# Antibody mutations against a Vibrio DUF3389 protein

The target was a DUF3389 domain-containing protein from Vibrio.

Target sequence: MVISFKSGKVIATLHEIVVKIDGDHCTTLHSQVDAITLIGKGANVITSNSSETKWSVKLDNEEQLKELSAHIGIHIQ

Starting antibody Fv, numbered sequentially along each chain: VH: EVQLVESGGGVVQPGRSLRLSCAASGFTLSDHFMHWVRQAPGRGLEWVAVIFADGSDKHYVDSVKGRFTISRDNSKNTLYLQMNSLRAEDTAVYFCASLEFGRRNNKNYWGQGTLVTVSS VL: DIQMTQSPSSLSASVGDRVTITCRASQSINNYLNWYQQKPGKAPNLLIFAADKLQSGVPSRFSGSGSGTEFTLTISSLQPEDFAAYYCLQFSSNSLTFGQGTRLEIK

Predicted structure:
Amino acid sequence: MVISFKSGKVIATLHEIVVKIDGDHCTTLHSQVDAITLIGKGANVITSNSSETKWSVKLDNEEQLKELSAHIGIHIQ
Amino acid sequence: EVQLVESGGGVVQPGRSLRLSCAASGFTLSDHFMHWVRQAPGRGLEWVAVIFADGSDKHYVDSVKGRFTISRDNSKNTLYLQMNSLRAEDTAVYFCASLEFGRRNNKNYWGQGTLVTVSS
Amino acid sequence: DIQMTQSPSSLSASVGDRVTITCRASQSINNYLNWYQQKPGKAPNLLIFAADKLQSGVPSRFSGSGSGTEFTLTISSLQPEDFAAYYCLQFSSNSLTFGQGTRLEIK
């Protein structure tokens, strides 16, 4: 599954979330699905918090966050 | 208590169809990726298919592509496998499973299986 | 497509023995590998997840190791109830692959 947002795309697989950020430096962020938290309440943020890395990405709107939530079965906080 | 209960297995002739069901209780099916796994008598486990939590993405083992369709009805908390154009090599016990991978308390739930026998 | 080669196919051992079962992947699967035990007539049970993490309720005599392409399940002191089939499962992509299994028989 692929969700496009203003600055790139979110790719969800069975066990992994990949965020690809557009631009000259081609940033790619990876996380296991079970390390993901989806933050709503106007924030519209994907966070990853694992023993190895932490990152966060803001999406454009709530609809994108809800679509991701439904696909991977993680509730929005 | 989580339960997965398969039904719809039986004996059928080659080229016929069967529809398997898996009724879930004790958890919300829409929170989970769901799988079918099969095991031919006296043989090993073979993964068959996965469906994503909202039913939008589906993946299959190559030997069943175009013949089998995995589906879900989250309002009925039920998983399905439509099996068309059955072949003798599809003979197996079919398990439905919720396979959580990684660190999410590892909720790996399996049904007890339903037998499908494809023979003349 | 990722192939999983599991060895040995069958194994006979005595109570108290140290038993080792291996899986090799055709390409790197990082730590995306589980080990399952299946007793006759039963559904599989998860033993080890993420290559080396022990599932809750599983005896500590079971351990997993490895990453990348080679993985090992070890039973440090075999017990009579460990008579079963054992399978590895890779989940590095949306298509899953079991190893062909190892049938463990207790002498």

All structures and binding effects described here were computed, and none was measured.

## Design 1

Heavy D31N + F52Y altered the CDR-H1 aspartate that hydrogen-bonded to target H75 and the CDR-H2 ring that lay against target T13, L14 and H71. The pair was predicted to be neutral, and the starting design remained the incumbent.

Heavy Y52 kept the packing and added a hydrogen bond to the backbone of target L14, but light N94 and L96 lost contact with that leucine. Heavy N31 only grazed the target. Gains and losses may have cancelled.

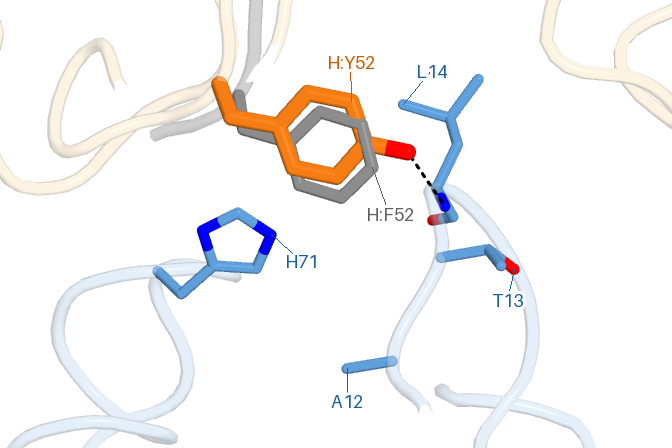
Heavy F52Y beside target T13, L14 and H71, with the old side chain gray, the new one orange and target residues blue. The close-ups each come from a single predicted structure, whose polar contacts are dashed; only those that persist from model to model count as bonds in the text.

## Design 2

Heavy F52G + R103K changed the same ring and a CDR-H3 arginine whose backbone bonded to target D34. The design ranked far worse and had no reliable pose. Glycine probably left a cavity beside target L14, although the lysine may also have contributed.

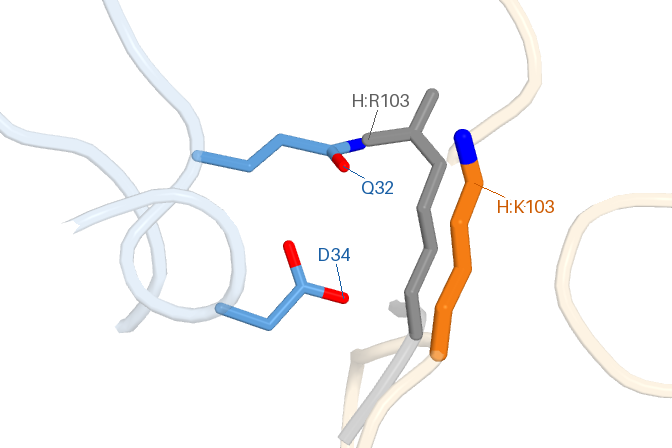
Heavy R103K near target Q32 and D34.

## Design 3

Light F91Y + N94V modified CDR-L3. Light F91 had met target H15 through both packing and a backbone hydrogen bond, while light N94 bonded to the backbone of target L14. The predicted effect was strongly deleterious, and the binding mode became uncertain. Valine lacks asparagine's hydrogen-bonding amide, and tyrosine's hydroxyl may have been hard to accommodate.

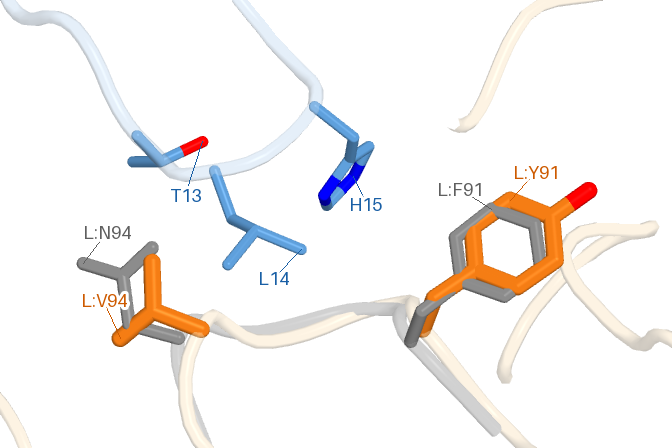
Light F91Y + N94V overlaid on the earlier pose, with target T13, L14 and H15.

## Design 4

Heavy D54Y + light Y32D replaced a CDR-H2 aspartate bonded to the target helix at A70 and H71, and a CDR-L1 tyrosine resting on target H15 and Q32. This design ranked much worse, with no dependable placement. It plausibly put too much bulk against the helix while removing useful aromatic surface from the light chain.

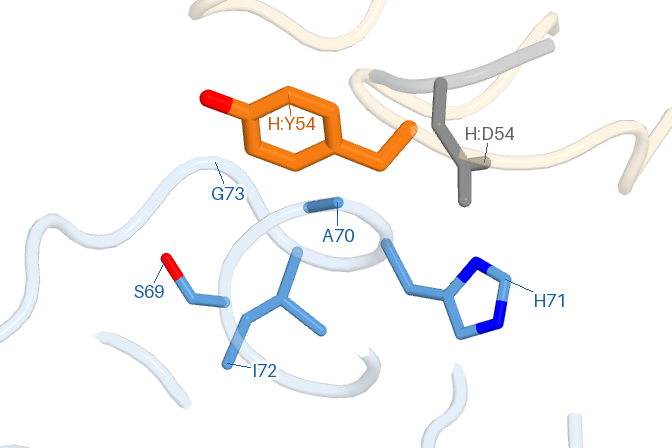
Heavy D54Y overlaid on the earlier pose, beside target S69 through G73.

## Design 5

Light F91W enlarged the ring that contacted target H15. The mutation was predicted to be neutral and was not retained.

Tryptophan still packed against the histidine, but the backbone hydrogen bond disappeared, while heavy R103 gained contacts with target V33 and I72. The site evidently had room for a larger ring, without a clear benefit in this background.

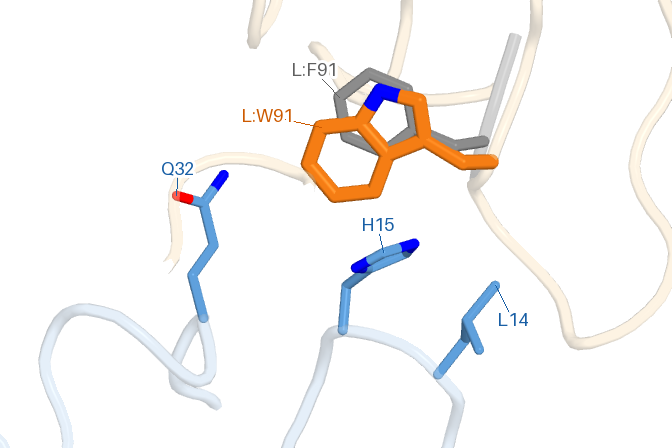
Light F91W near target L14, H15 and Q32.

## Design 6

Heavy V50Q + light L96R changed two aliphatic residues around target L14, which the valine brushed and the leucine packed against. The design fell far below the incumbent and could not be placed with confidence. Burying an amide and a positive charge beside a leucine would cost hydration with little in return, a likely explanation.

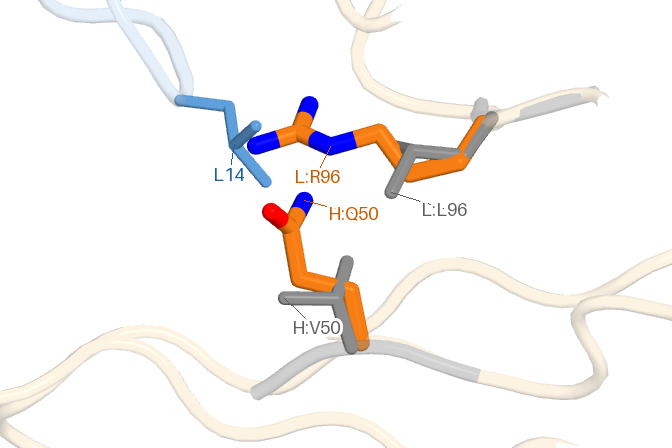
Light L96R + heavy V50Q overlaid on the earlier pose, around target L14.

## Design 7

Heavy A53L + G102H enlarged two small residues. The alanine had packed against target I72 and shared a backbone hydrogen bond with target H71, and the glycine lay at the fringe of target Q32 and D34. Together they were predicted to be deleterious, leaving the pose in doubt. Either larger side chain could have obstructed the close approach of its loop.

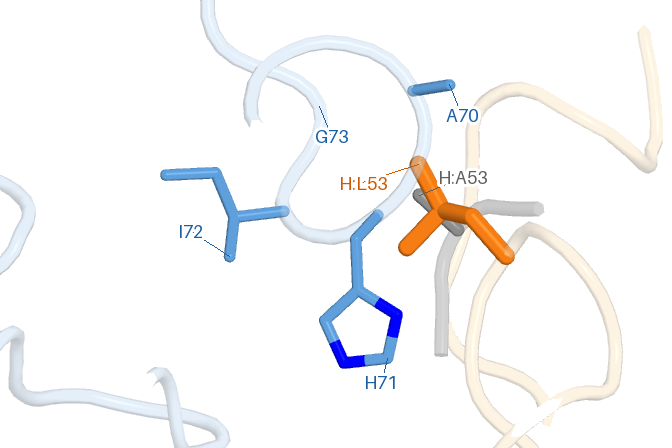
Heavy A53L beside target A70, H71, I72 and G73.

## Design 8

Heavy F52W, on its own, changed the ring lying against target T13, L14 and H71. It ranked far worse, and no trustworthy pose emerged. Since tyrosine had been accommodated in design 1, the site probably suited a six-membered ring but could not hold the wider indole.

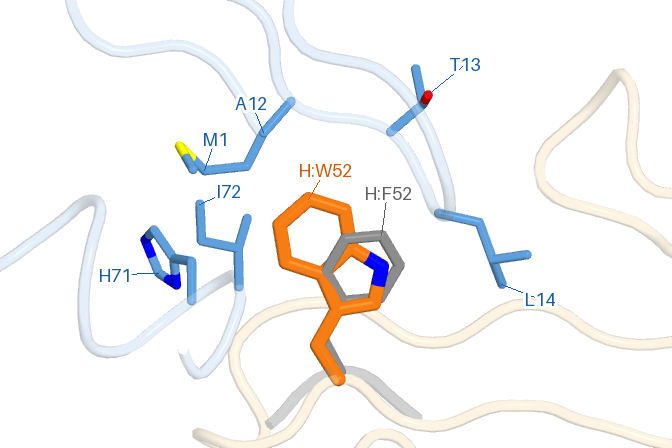
Heavy F52W overlaid on the earlier pose, among target M1, T13, L14, H71 and I72.

## Design 9

Heavy D57E + R103Y changed a CDR-H2 aspartate bonded to the backbone of target M1 and the arginine whose backbone bonded to target D34. The pair was predicted to be beneficial, and this design became the incumbent.

Both bonds survived. Heavy E57, longer by a methylene, also reached target H71 for packing and hydrogen bonding. Heavy Y103 laid its ring against target Q32, and light N94 gained packing with target L14. Either mutation, or both, could have supplied the gain.

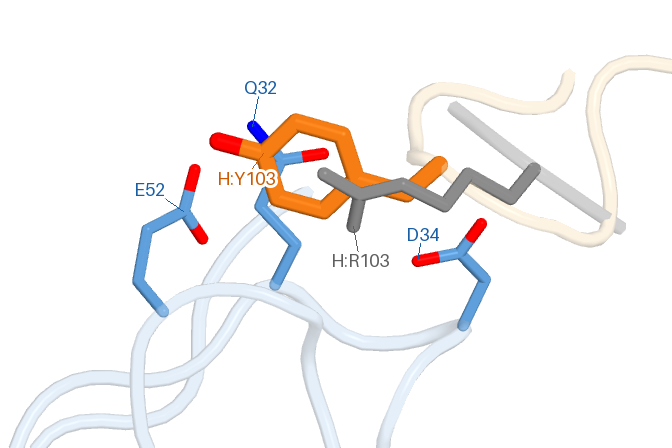
Heavy R103Y near target Q32, D34 and E52.

## Design 10

Heavy S56G + light F91W removed a CDR-H2 hydroxyl bonded to target H71 and again enlarged the ring on target H15. The design ranked better, and both mutations were carried forward.

Heavy G56 scarcely reached the target. Light W91 kept its packing and, this time, its backbone bond, while light Y32 exchanged packing on target Q32 for a hydrogen bond. Heavy E57 may have made the serine dispensable, and glycine may have eased the turn. Tryptophan had been neutral alone, but in a different background, so the credit could not be assigned.

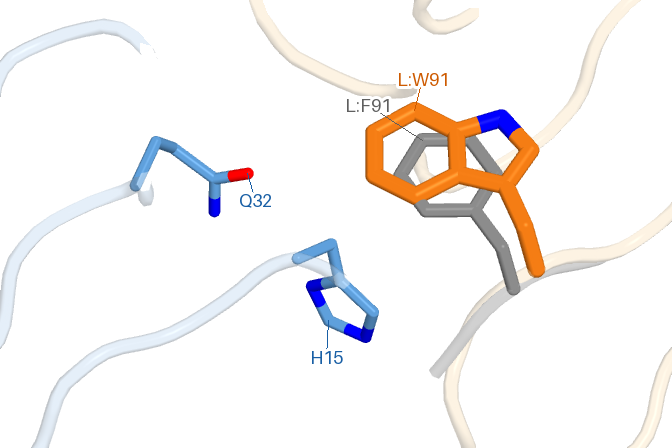
Light F91W beside target H15 and Q32.

## Design 11

Heavy F52Q + N105L replaced the ring on target T13, L14 and H71, along with a CDR-H3 asparagine whose backbone bonded to target D34. The combination was predicted to be highly deleterious, with no credible pose. Flexible, polar glutamine was probably a poor substitute for a flat hydrophobic face, though the leucine's share remained unknown.

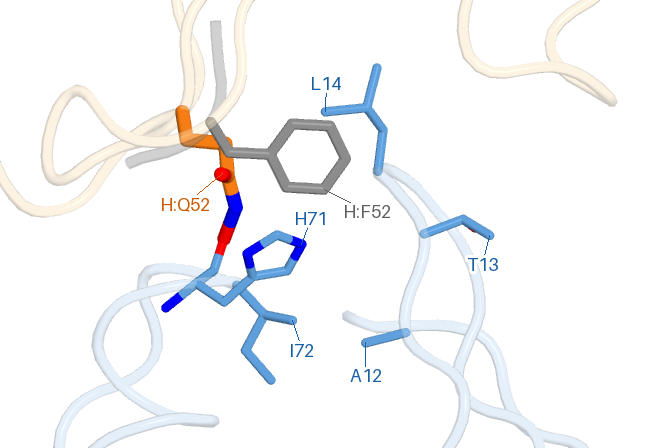
Heavy F52Q near target T13, L14, H71 and I72.

## Design 12

Heavy L29F changed a CDR-H1 residue with no persistent target contact. The design ranked better and took over as incumbent.

Phenylalanine made no persistent contact either, so the interface did not explain the gain. This position usually points into the antibody domain, where a larger ring might have steadied the loop.

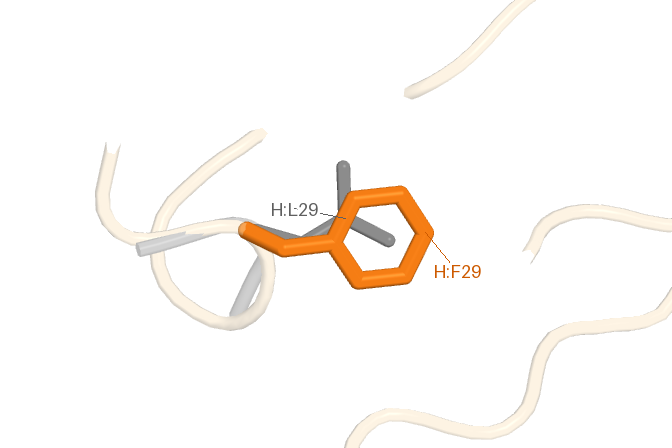
Heavy L29F, with no target residue close enough to be drawn.

## Design 13

Heavy Y103K + light W91F replaced the rings lying on target Q32 and H15, respectively. A large deleterious effect was predicted.

Both positions kept their backbone bonds but lost that packing. Heavy K103 leaned on target D34 instead, light Y32 regained packing on target Q32, and heavy R104 lost contact with target A35 and N49. Aromatic coverage apparently mattered more than a positive charge near the aspartate, although the mutations were not separated.

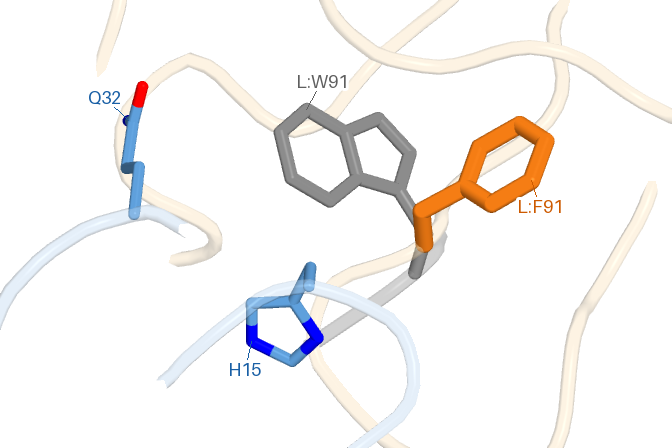
Light W91F beside target H15 and Q32.

## Design 14

Heavy F52N + A53Q changed the ring on target T13, L14 and H71 and the adjacent alanine, whose backbone bonded to target H71. The design ranked far behind the incumbent, and its pose was unresolved. Asparagine probably left hydrophobic surface uncovered, and glutamine may have crowded the helix, as leucine may have in design 7.

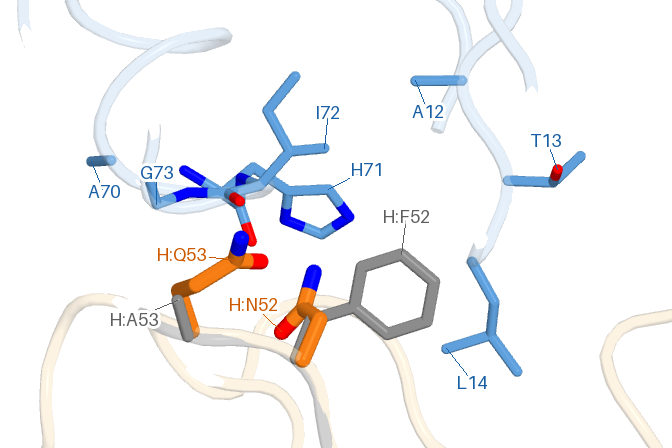
Heavy F52N + A53Q overlaid on the earlier pose, near target A12 through L14 and A70 through G73.

## Design 15

Heavy N105P altered a residue that by then made only glancing contact with target D34. This single mutation was predicted to be strongly deleterious.

Proline made no lasting target contact, and neighboring heavy R104 lost its packing on target A35 and its bond to the backbone of target N49. With a restricted backbone and no amide hydrogen, proline probably reshaped CDR-H3 and displaced the arginine.

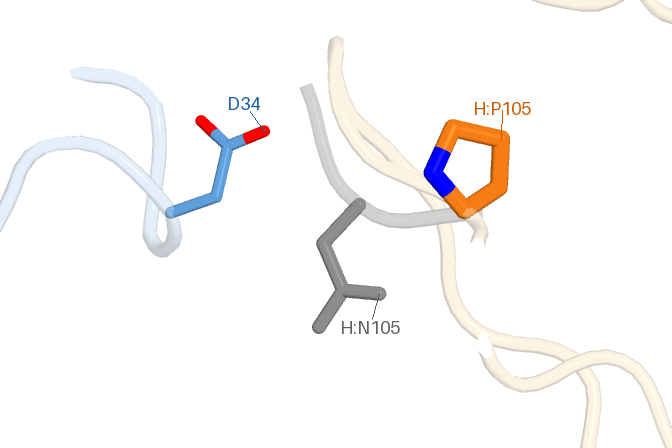
Heavy N105P near target D34.

## What the predictions favored

Design 12 was the best overall, carrying heavy L29F + S56G + D57E + R103Y and light F91W. It ranked far better than the start and had a confidently predicted interface.

Final sequence: VH: EVQLVESGGGVVQPGRSLRLSCAASGFTFSDHFMHWVRQAPGRGLEWVAVIFADGGEKHYVDSVKGRFTISRDNSKNTLYLQMNSLRAEDTAVYFCASLEFGYRNNKNYWGQGTLVTVSS VL: DIQMTQSPSSLSASVGDRVTITCRASQSINNYLNWYQQKPGKAPNLLIFAADKLQSGVPSRFSGSGSGTEFTLTISSLQPEDFAAYYCLQWSSNSLTFGQGTRLEIK

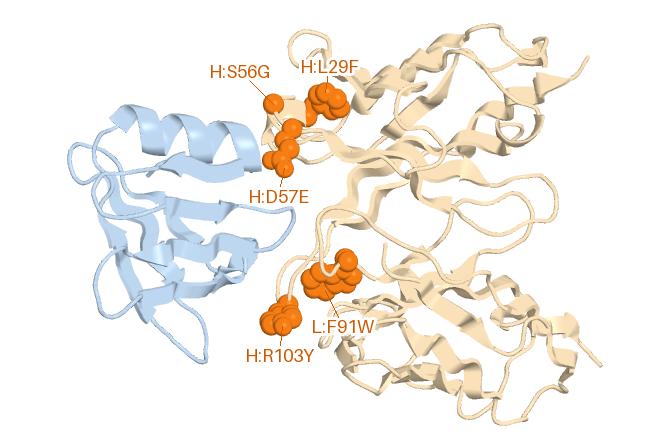
The final complex, with the target pale blue, the binder pale orange and the mutated side chains as orange spheres.

The predictions favored a hydrophobic setting for target L14, provided by heavy F33 and F52, with light N94 bonding to its backbone. At the target's A70–I72 helix, they favored small heavy A53 and acidic heavy D54 and E57, the last bridging target M1 and H71. Heavy D31 bonded to target H75.

Target H15 and Q32 were best served by aromatic residues: light Y32, light W91 and heavy Y103. Target D34 received backbone hydrogen bonds from CDR-H3, where heavy R104 also reached target A35 and N49. Away from the interface, phenylalanine was preferred to leucine at heavy 29.

The clearest things to avoid were tryptophan at heavy 52 and proline at heavy 105. Paired mutations also argued, less directly, against non-aromatic residues at heavy 52, bulk at heavy 53 and 54, lysine at heavy 103, and polar or charged replacements for heavy V50 and light L96.